# Reading a nanobody interface with a DUF448 protein

The starting design is a nanobody that sits against a helical patch of its target, a DUF448 domain-containing protein from Actinomycetota. Every structure and binding outcome here is computed, not measured.

Target sequence: MDRPARIDFLAVIPVRTCIGCRRPAAKPDLVRLVWDTAAGAVRVDRRQVLPGRGCYLHPGCGAAVVKRRAVGRALRRVVDGEQVATLLAAEGLT

Starting nanobody, numbered sequentially along the chain: QVQLQESGGGLVQPGGSLRLSCAASGSISSRTIFGWYRQVPGKERELVATINSGGSTWFADSARGRFTISRGNAKNTVYLQMNNLKPEDTAVYYCWSLDVDTHGPQTWGQGTQVTVSS

In silico complex, binder last:
């Protein structure tokens, strides 16, 4: 519980671990990646609304995510490292 | 480590063309992606184009259809051909690389200025 709130309107800020630096952060401060089964590819889910297994990174942790090959591990999928690297760079996350 | 040196920037009129070159040297792995970023003062850098180790390319929407990217095998050189230039293309252009396999995955050149006068 990161902040107090009134009983009738409580907001709990979820925490997730960044797969790049492996440090926790508030979910809204992170960018979500998901596996898009229809496309057979990783997608950036900025609104954090897409279905399926996801993982999270700080906006600046993309280089570490690529170096650690963290996306495939987190999504439990075989992913193309160059394709992930291009996606993250294009989205301003490296 | 990879070293990147840009050249070919300059002043060009709207509708004109310019070709940027990036000479890559040093230890270049087989899984290195090359590309170009640009930065307008006071704004964040944006990725404009990439070319991966297999020759596949990607372009930002602002560049698609006007820019092409290629790699000269003999010189370890990456080229950005920019056509139909617009004033909003004015920026410092940086050659960039991302090594998918090593501990220091990205490298930047020192930048070359492109100015499109209106």
């Amino acid at each position: 519980m990161d902040r107090p709130a009134r009983i009738d309107f409580l907001a709990v800020i979820p925490v997730r671990t960044c797969i790049g630096c492996r440090r926790p952060a508030a979910k809204p401060d992170l960018v979500r990646l998901v596996w898009d089964t229809a496309a057979g590819a990783v997608r950036v889910d900025r609104r954090q609304v897409l279905p399926g297994r996801g993982c999270y990174l700080h906006p600046g942790c993309g280089a570490a995510v690529v170096k650690r090959r963290a996306v495939g591990r987190a999504l439990r999928r075989v992913v193309d490292g160059e394709q992930v690297a291009t996606l993250l760079a294009a989205e301003g996350l490296t | 480590q990879v070293q990147l040196q840009e050249s070919g920037g300059g002043l060009v009129q709207p509708g004109g063309s310019l070709r940027l070159s990036c000479a890559a040297s040093g230890s270049i792995s087989s899984r290195t992606i090359f590309g170009w970023y640009r930065q307008v003062p006071g704004k964040e850098r944006e990725l404009v184009a990439t070319i991966n180790s297999g020759g596949s390319t990607w372009f930002a929407d602002s560049a698609r259809g006007r820019f092409t990217i290629s790699r000269g095998n003999a010189k370890n050189t990456v080229y950005l051909q920019m056509n139909n230039l617009k004033p909003e293309d004015t920026a410092v252009y940086y050659c960039w690389s991302l090594d998918v396999d090593t501990h220091g995955p990205q490298t930047w050149g020192q930048g070359t200025q492109v100015t499109v006068s209106s």

The binder's CDR1 and CDR2 gather around target E82: R31 forms a salt bridge with it, I33 packs against it and S53 hydrogen-bonds to it. Further along that helix, binder W58, L47 and W96 cover target T86, A89 and A90, and framework Y37 hydrogen-bonds to the backbone of A89. CDR3 also reaches target K67, R69, G81, A85 and T94.

Each mutant is compared with the parent sequence, the best design so far. All mutations are in the binder.

## 1. S53->T

S53 in CDR2 hydrogen-bonds to target E82 through both backbone and side chain. What does S53->T do to binding?

Prediction: It weakens binding greatly, and no reliable pose emerges. Threonine keeps the hydroxyl, so its extra methyl may crowd the site or misdirect that group.

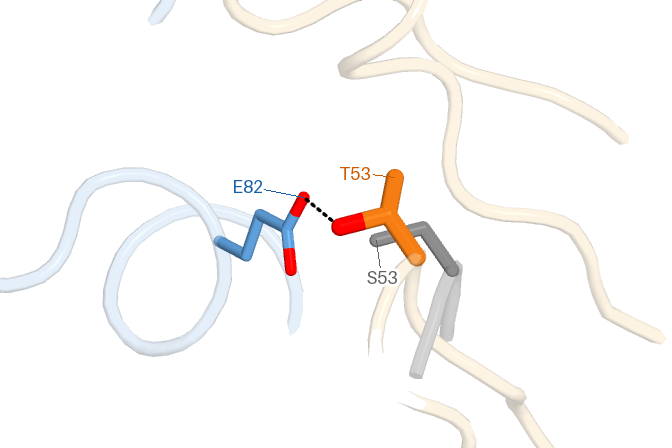
S53->T beside target E82, with the old side chain gray, the new one orange and target residues blue. Throughout, dashed lines are the polar contacts of just the one model drawn; a bond that most other predictions lack is treated as absent in the text.

## 2. S53->G

Glycine removes the serine side chain that bonds to target E82. How would you characterise the effect of S53->G?

Prediction: Strongly unfavourable, with no dependable placement on the target. Losing the hydroxyl and loosening the backbone could both disturb the hold on E82.

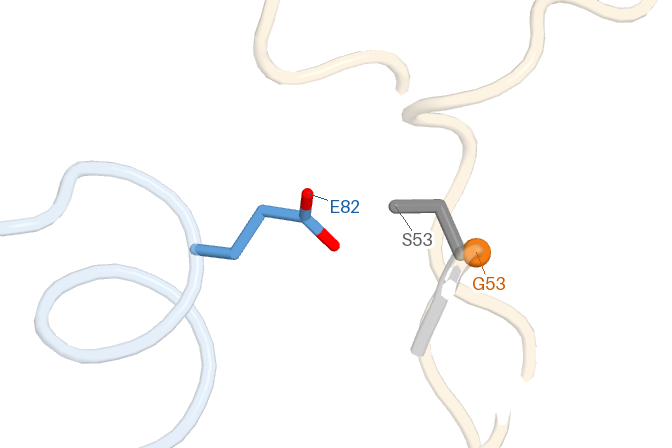
S53->G near target E82, drawn in the parent's pose.

## 3. S53->A

Alanine is close to serine in size but lacks its hydroxyl partner for target E82. True or false: S53->A would favor binding.

Prediction: False; binding suffers badly and the pose is uncertain. Together, these substitutions suggest that the site needs both a hydroxyl and a compact shape.

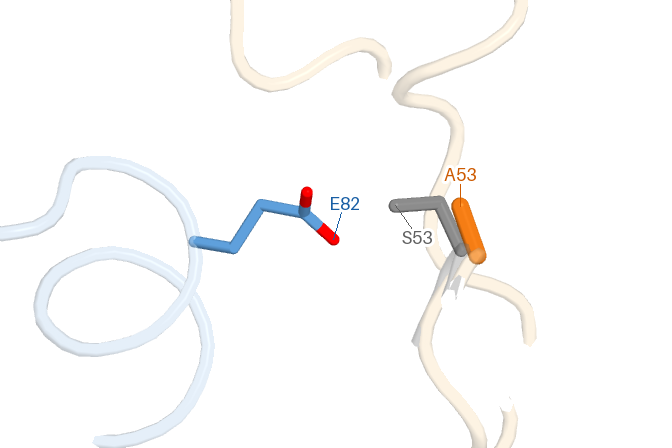
S53->A and target E82, drawn in the parent's pose.

## 4. G54->R

G54 in CDR2 makes no lasting contact with the target. What does G54->R do to binding?

Prediction: It strengthens binding, and this mutant becomes the parent sequence. R54 forms a salt bridge with target D80, while binder R31 loses its bridge to E82. The new charge pair may help, but so might simply replacing a flexible glycine.

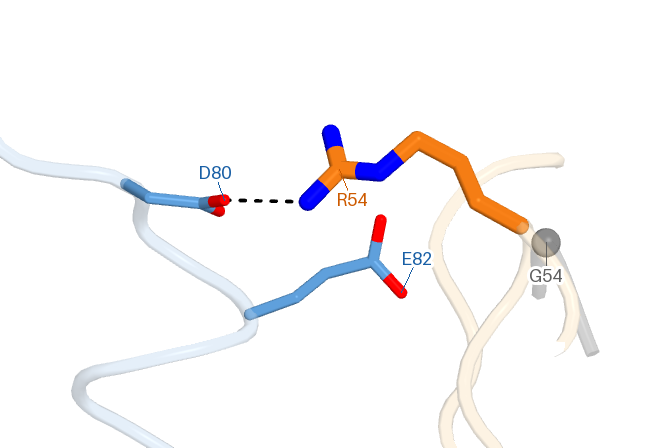
G54->R with target D80 and E82.

## 5. T50->L, S53->L and L98->S

In CDR2, T50 grazes target T86 and S53 bonds to E82. In CDR3, L98 brushes target A85. What is the combined effect of T50->L, S53->L and L98->S?

Prediction: Very unfavourable; the model cannot settle on a complex. Losing S53 is a plausible cause given the earlier mutants, although the mutations are not separated here.

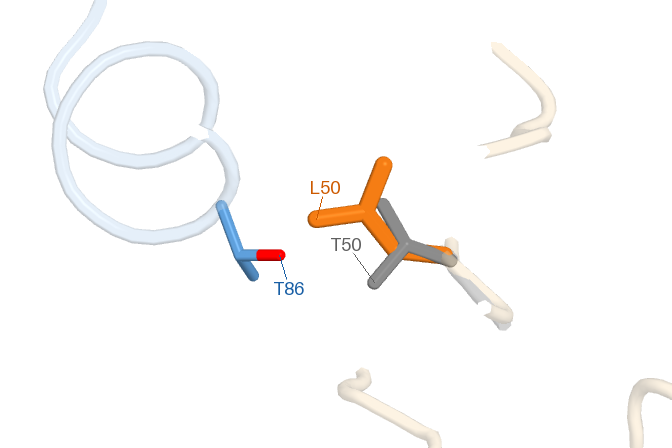
T50->L beside target T86, drawn in the parent's pose.

## 6. R31->H, N52->K and V100->F

R31 in CDR1 and N52 in CDR2 pack against target E82, with R31 also near the like-charged R69. V100 in CDR3 rests on target G81 and E82. True or false: R31->H, N52->K and V100->F together would favor binding.

Prediction: False; they disfavor it heavily and leave no credible pose. Lysine and phenylalanine may overfill the space around E82, but no single mutation can be blamed.

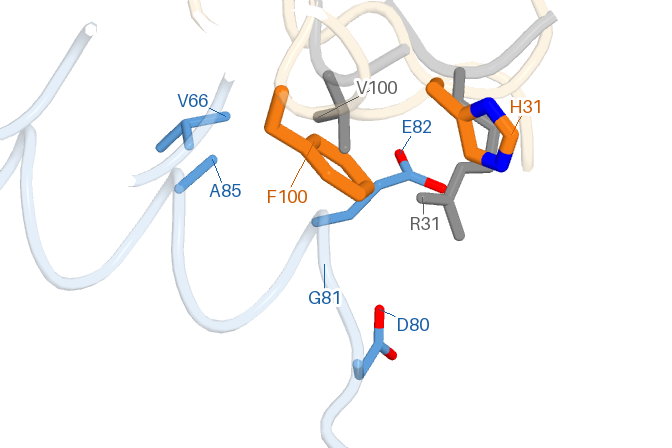
V100->F and R31->H with target V66, D80, G81, E82 and A85, drawn in the parent's pose.

## 7. Q106->M

Q106 in CDR3 packs against and hydrogen-bonds to T94, the last residue of the target chain shown. What does Q106->M do to binding?

Prediction: It weakens binding sharply, with no trustworthy pose. Methionine has similar reach but no amide, so it probably suits this polar chain end poorly.

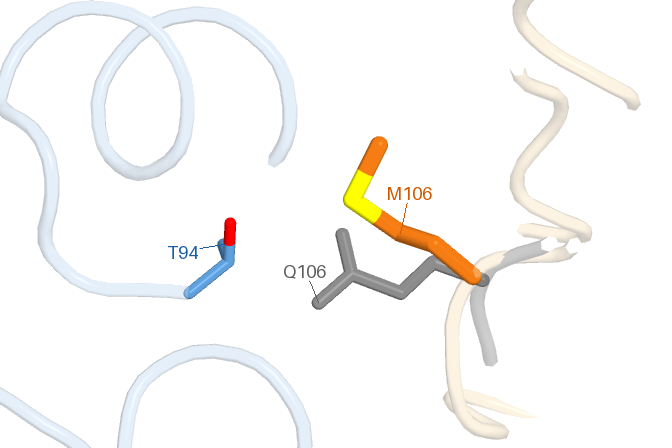
Q106->M near target T94, drawn in the parent's pose.

## 8. L98->I

L98 only just reaches target A85. Isoleucine is equally large but branches nearer the backbone. How would you characterise L98->I?

Prediction: Strongly unfavourable; the binder finds no convincing position. So light a contact does not explain the loss, though the branching may fit poorly in this version of CDR3.

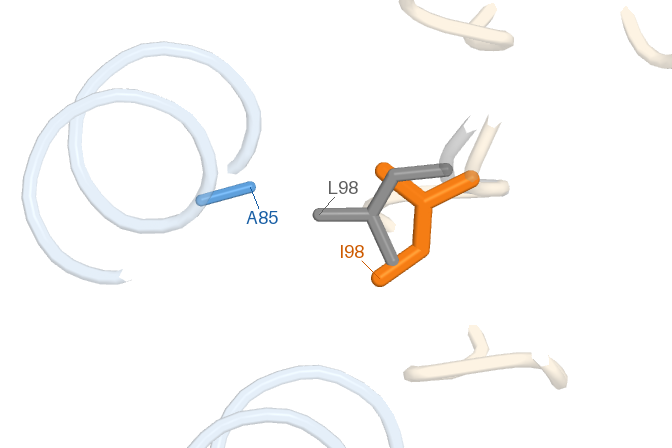
L98->I beside target A85, drawn in the parent's pose.

## 9. R31->G, N52->V and S53->G

R31 and N52 lie against target E82, and S53 hydrogen-bonds to it. True or false: R31->G, N52->V and S53->G would favor binding.

Prediction: False; binding falls steeply and the pose is unresolved. Much of the polar surface around E82 disappears. S53->G was damaging alone, so the other mutations' share is unknown.

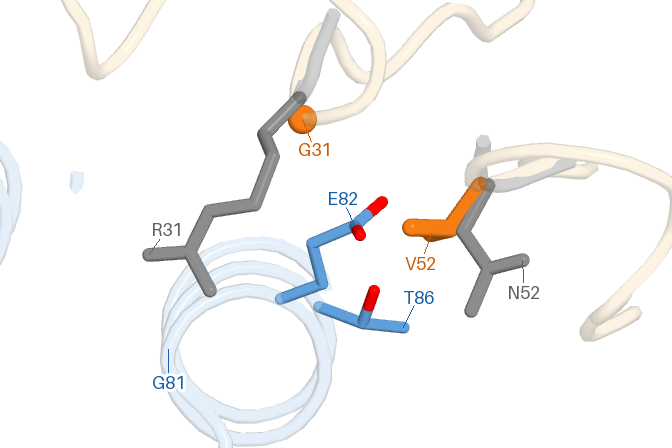
R31->G and N52->V with target G81, E82 and T86, drawn in the parent's pose.

## 10. H103->G

H103 in CDR3 hydrogen-bonds to target K67. What does H103->G do to binding?

Prediction: It strengthens binding, and the mutant is carried forward as the parent sequence. G103 makes only glancing contact with target A63, A64 and K67. Removing the ring may let the loop settle more comfortably against this helix, outweighing the lost hydrogen bond.

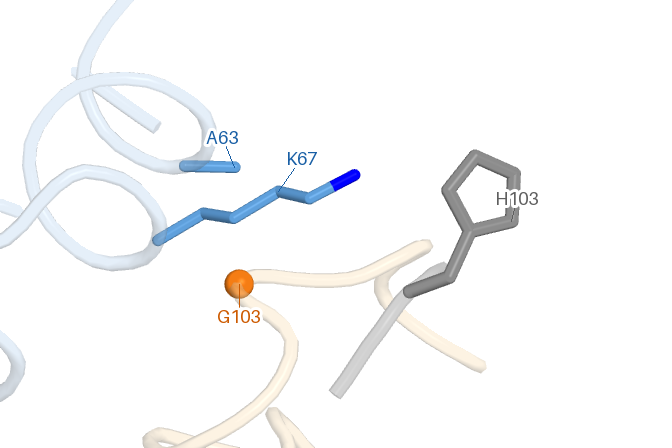
H103->G with target A63 and K67, the earlier binder overlaid on the mutant's pose.

## 11. I33->V, W58->L and Q106->M

I33 in CDR1 packs against target E82, and W58 in CDR2 covers T86 and A90. Q106 now bonds to both the backbone and side chain of target T94. What is the joint effect of I33->V, W58->L and Q106->M?

Prediction: Highly unfavourable, without a reliable complex. The smaller side chains probably cover the helix less well, but Q106->M, damaging alone earlier, could account for the result.

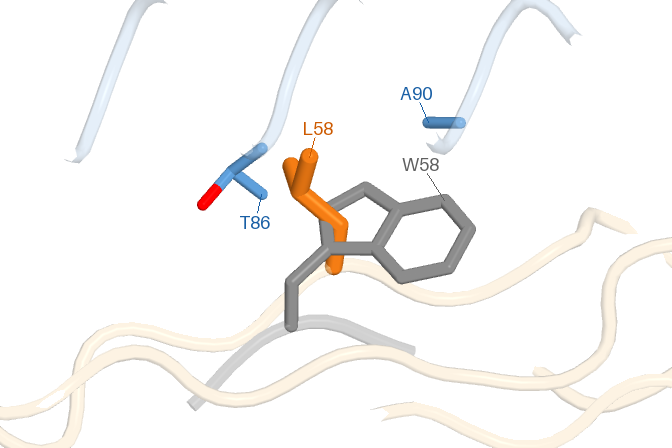
W58->L with target T86 and A90.

## 12. Q106->M

With G103 in the parent sequence, Q106 packs against target T94 and hydrogen-bonds to it. True or false: Q106->M alone would favor binding here.

Prediction: False; it disfavors binding by a wide margin. M106 merely skims T94 and the hydrogen bonds are gone, which supports a preference for a polar side chain.

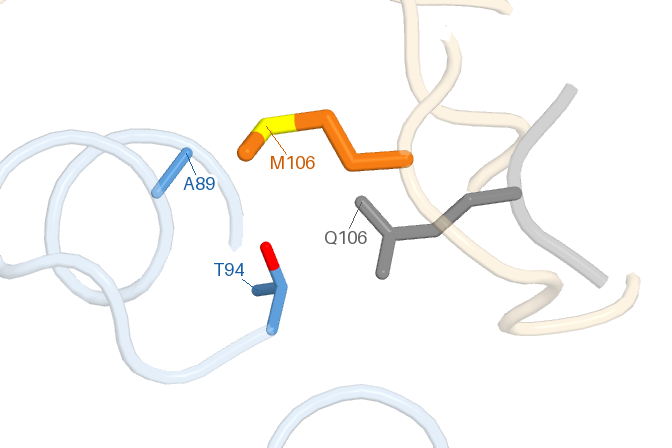
Q106->M with target A89 and T94.

## 13. R54->N

R54 forms a salt bridge with target D80, and asparagine is shorter and uncharged. What does R54->N do to binding?

Prediction: Nothing notable; binding holds about steady, and the parent sequence keeps R54. N54 has no persistent target contact. The D80 bridge therefore seems dispensable here, and the earlier gain may owe something to replacing glycine.

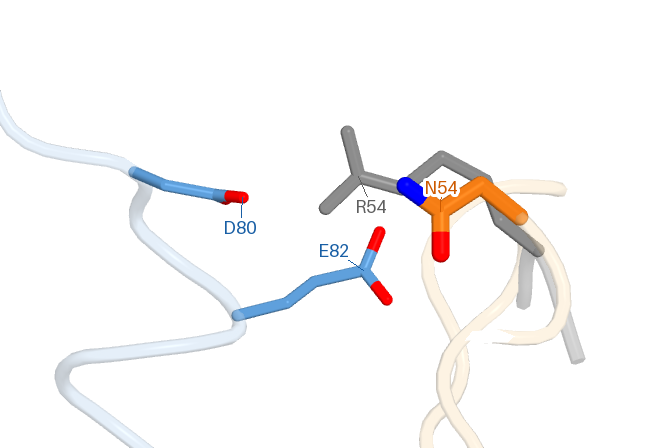
R54->N with target D80 and E82.

## 14. N52->D, L98->I and T102->G

N52 packs against target E82. In CDR3, L98 grazes target A85 and T102 grazes K67. How would you characterise N52->D, L98->I and T102->G together?

Prediction: Favourable; binding improves, and all three enter the parent sequence. I98 packs against target A63 and V66, while G102 lightly touches K67 and R69. D52 still rests on E82 despite their like charges. Binder R54 gains packing and a salt bridge with E82, and V100 loses a contact with target V66.

R54 may offset the added negative charge, and the CDR3 glycines may let isoleucine fit where it previously did not. No mutation can be credited individually.

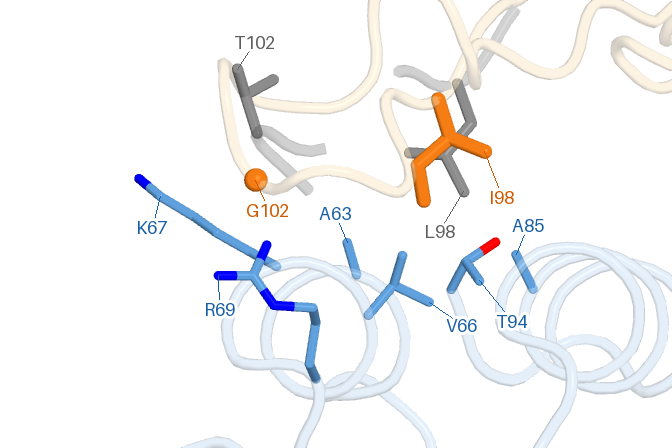
L98->I and T102->G with target A63, V66, K67, R69, A85 and T94.

## 15. Q106->M

In the current parent sequence, Q106 packs against target T94 without a steady hydrogen bond. True or false: Q106->M would favor binding in this setting.

Prediction: False; binding is much poorer. The pose shifts and M106 holds no stable contact. Binder R54 stops packing against target E82, and I98 leaves A63. Lost hydrogen bonds cannot be the whole explanation, so glutamine may also help position CDR3.

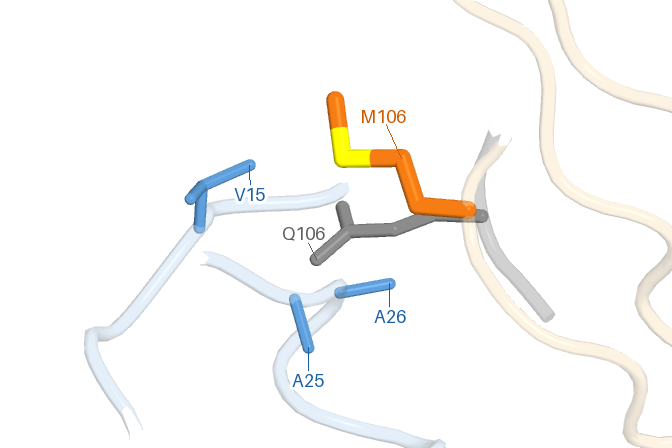
Q106->M with target V15, A25 and A26, the parent overlaid on the mutant's pose.

## 16. R54->K

R54 now forms salt bridges with target D80 and E82 and packs against E82. What does R54->K do to binding?

Prediction: It weakens binding. K54 keeps the bridge to D80 but loses the E82 contacts. Arginine's broad guanidinium group probably spans both acids better than lysine's compact tip, an advantage absent when asparagine was tried.

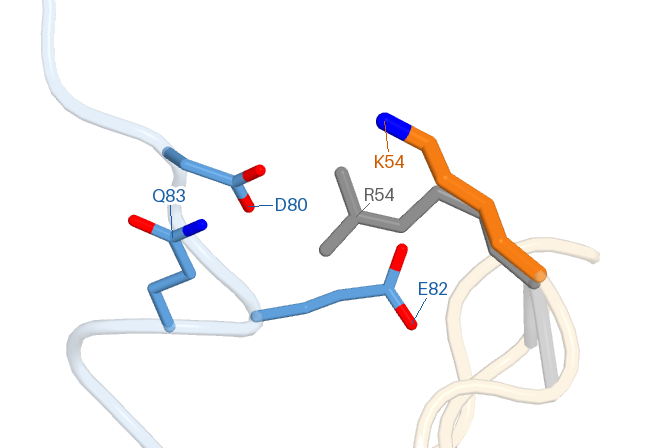
R54->K with target D80, E82 and Q83.

## 17. V100->N

V100 packs against target G81 and E82 at the start of their helix. How would you characterise V100->N?

Prediction: Severely unfavourable, with no well-defined pose. Glycine leaves room for a close approach, and a compact nonpolar side chain probably suits that spot better than an amide needing hydrogen-bond partners.

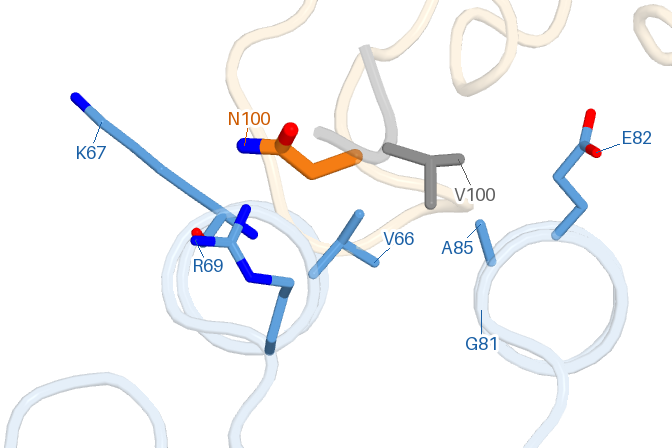
V100->N with target V66, K67, R69, G81, E82 and A85, drawn in the parent's pose.

## 18. W96->Y

W96, at the base of CDR3, packs against target A89. True or false: W96->Y would favor binding.

Prediction: False; it disfavors binding strongly, and the placement becomes unreliable. Tyrosine is still aromatic, but its smaller ring and added hydroxyl may cover the alanine less well.

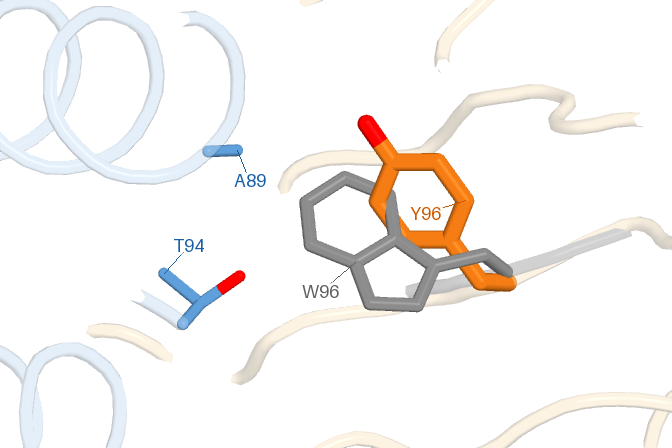
W96->Y with target A89 and T94, drawn in the parent's pose.

## 19. R31->N

R31 packs against target E82, without the salt bridge it had at the start. What does R31->N do to binding?

Prediction: It weakens binding greatly. The pose shifts, N31 hardly reaches E82, and binder R54 loses its packing and salt bridge there. Arginine's length, and perhaps its charge, may keep the surrounding loops in register.

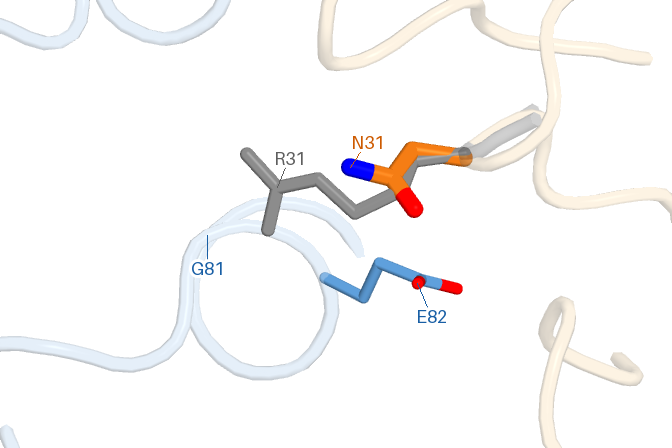
R31->N with target G81 and E82.

## The final design and what the target favors

The best design is mutant 14, carrying N52->D, G54->R, L98->I, T102->G and H103->G. It is predicted to bind far better than the start, with a confidently modelled interface.

Final nanobody: QVQLQESGGGLVQPGGSLRLSCAASGSISSRTIFGWYRQVPGKERELVATIDSRGSTWFADSARGRFTISRGNAKNTVYLQMNNLKPEDTAVYYCWSIDVDGGGPQTWGQGTQVTVSS

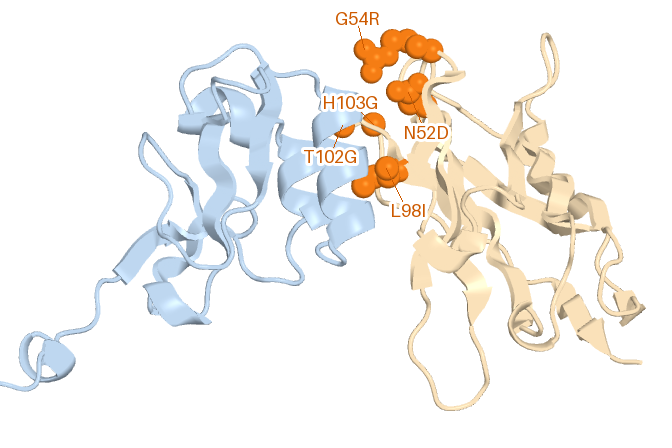
The whole final complex, with the target pale blue, the binder pale orange and side chains that differ from the start as orange spheres.

The predictions favor a binder that surrounds target E82, using a small hydroxyl at S53, a long side chain at R31 and compact nonpolar packing at V100. Arginine at binder position 54 is preferred to lysine once it can reach both D80 and E82. Binder I33 and D52 complete this cluster, though neither was varied alone.

Along the helices, the predictions favor nonpolar cover, especially binder W96 on target A89. Binder L47 and W58 also lie over the T86, A89 and A90 patch, with their individual importance untested. Near target A63, V66 and K67, glycine at binder position 103 is favored, while I98 helps or is tolerated only in the company of D52 and the CDR3 glycines. Target T94 is best met by binder Q106.

The changes to avoid, by these predictions, are replacing S53, shortening R31, making V100 polar, shrinking W96 and putting methionine at position 106. Even conservative swaps can be costly, and their effect can depend on the neighbouring residues.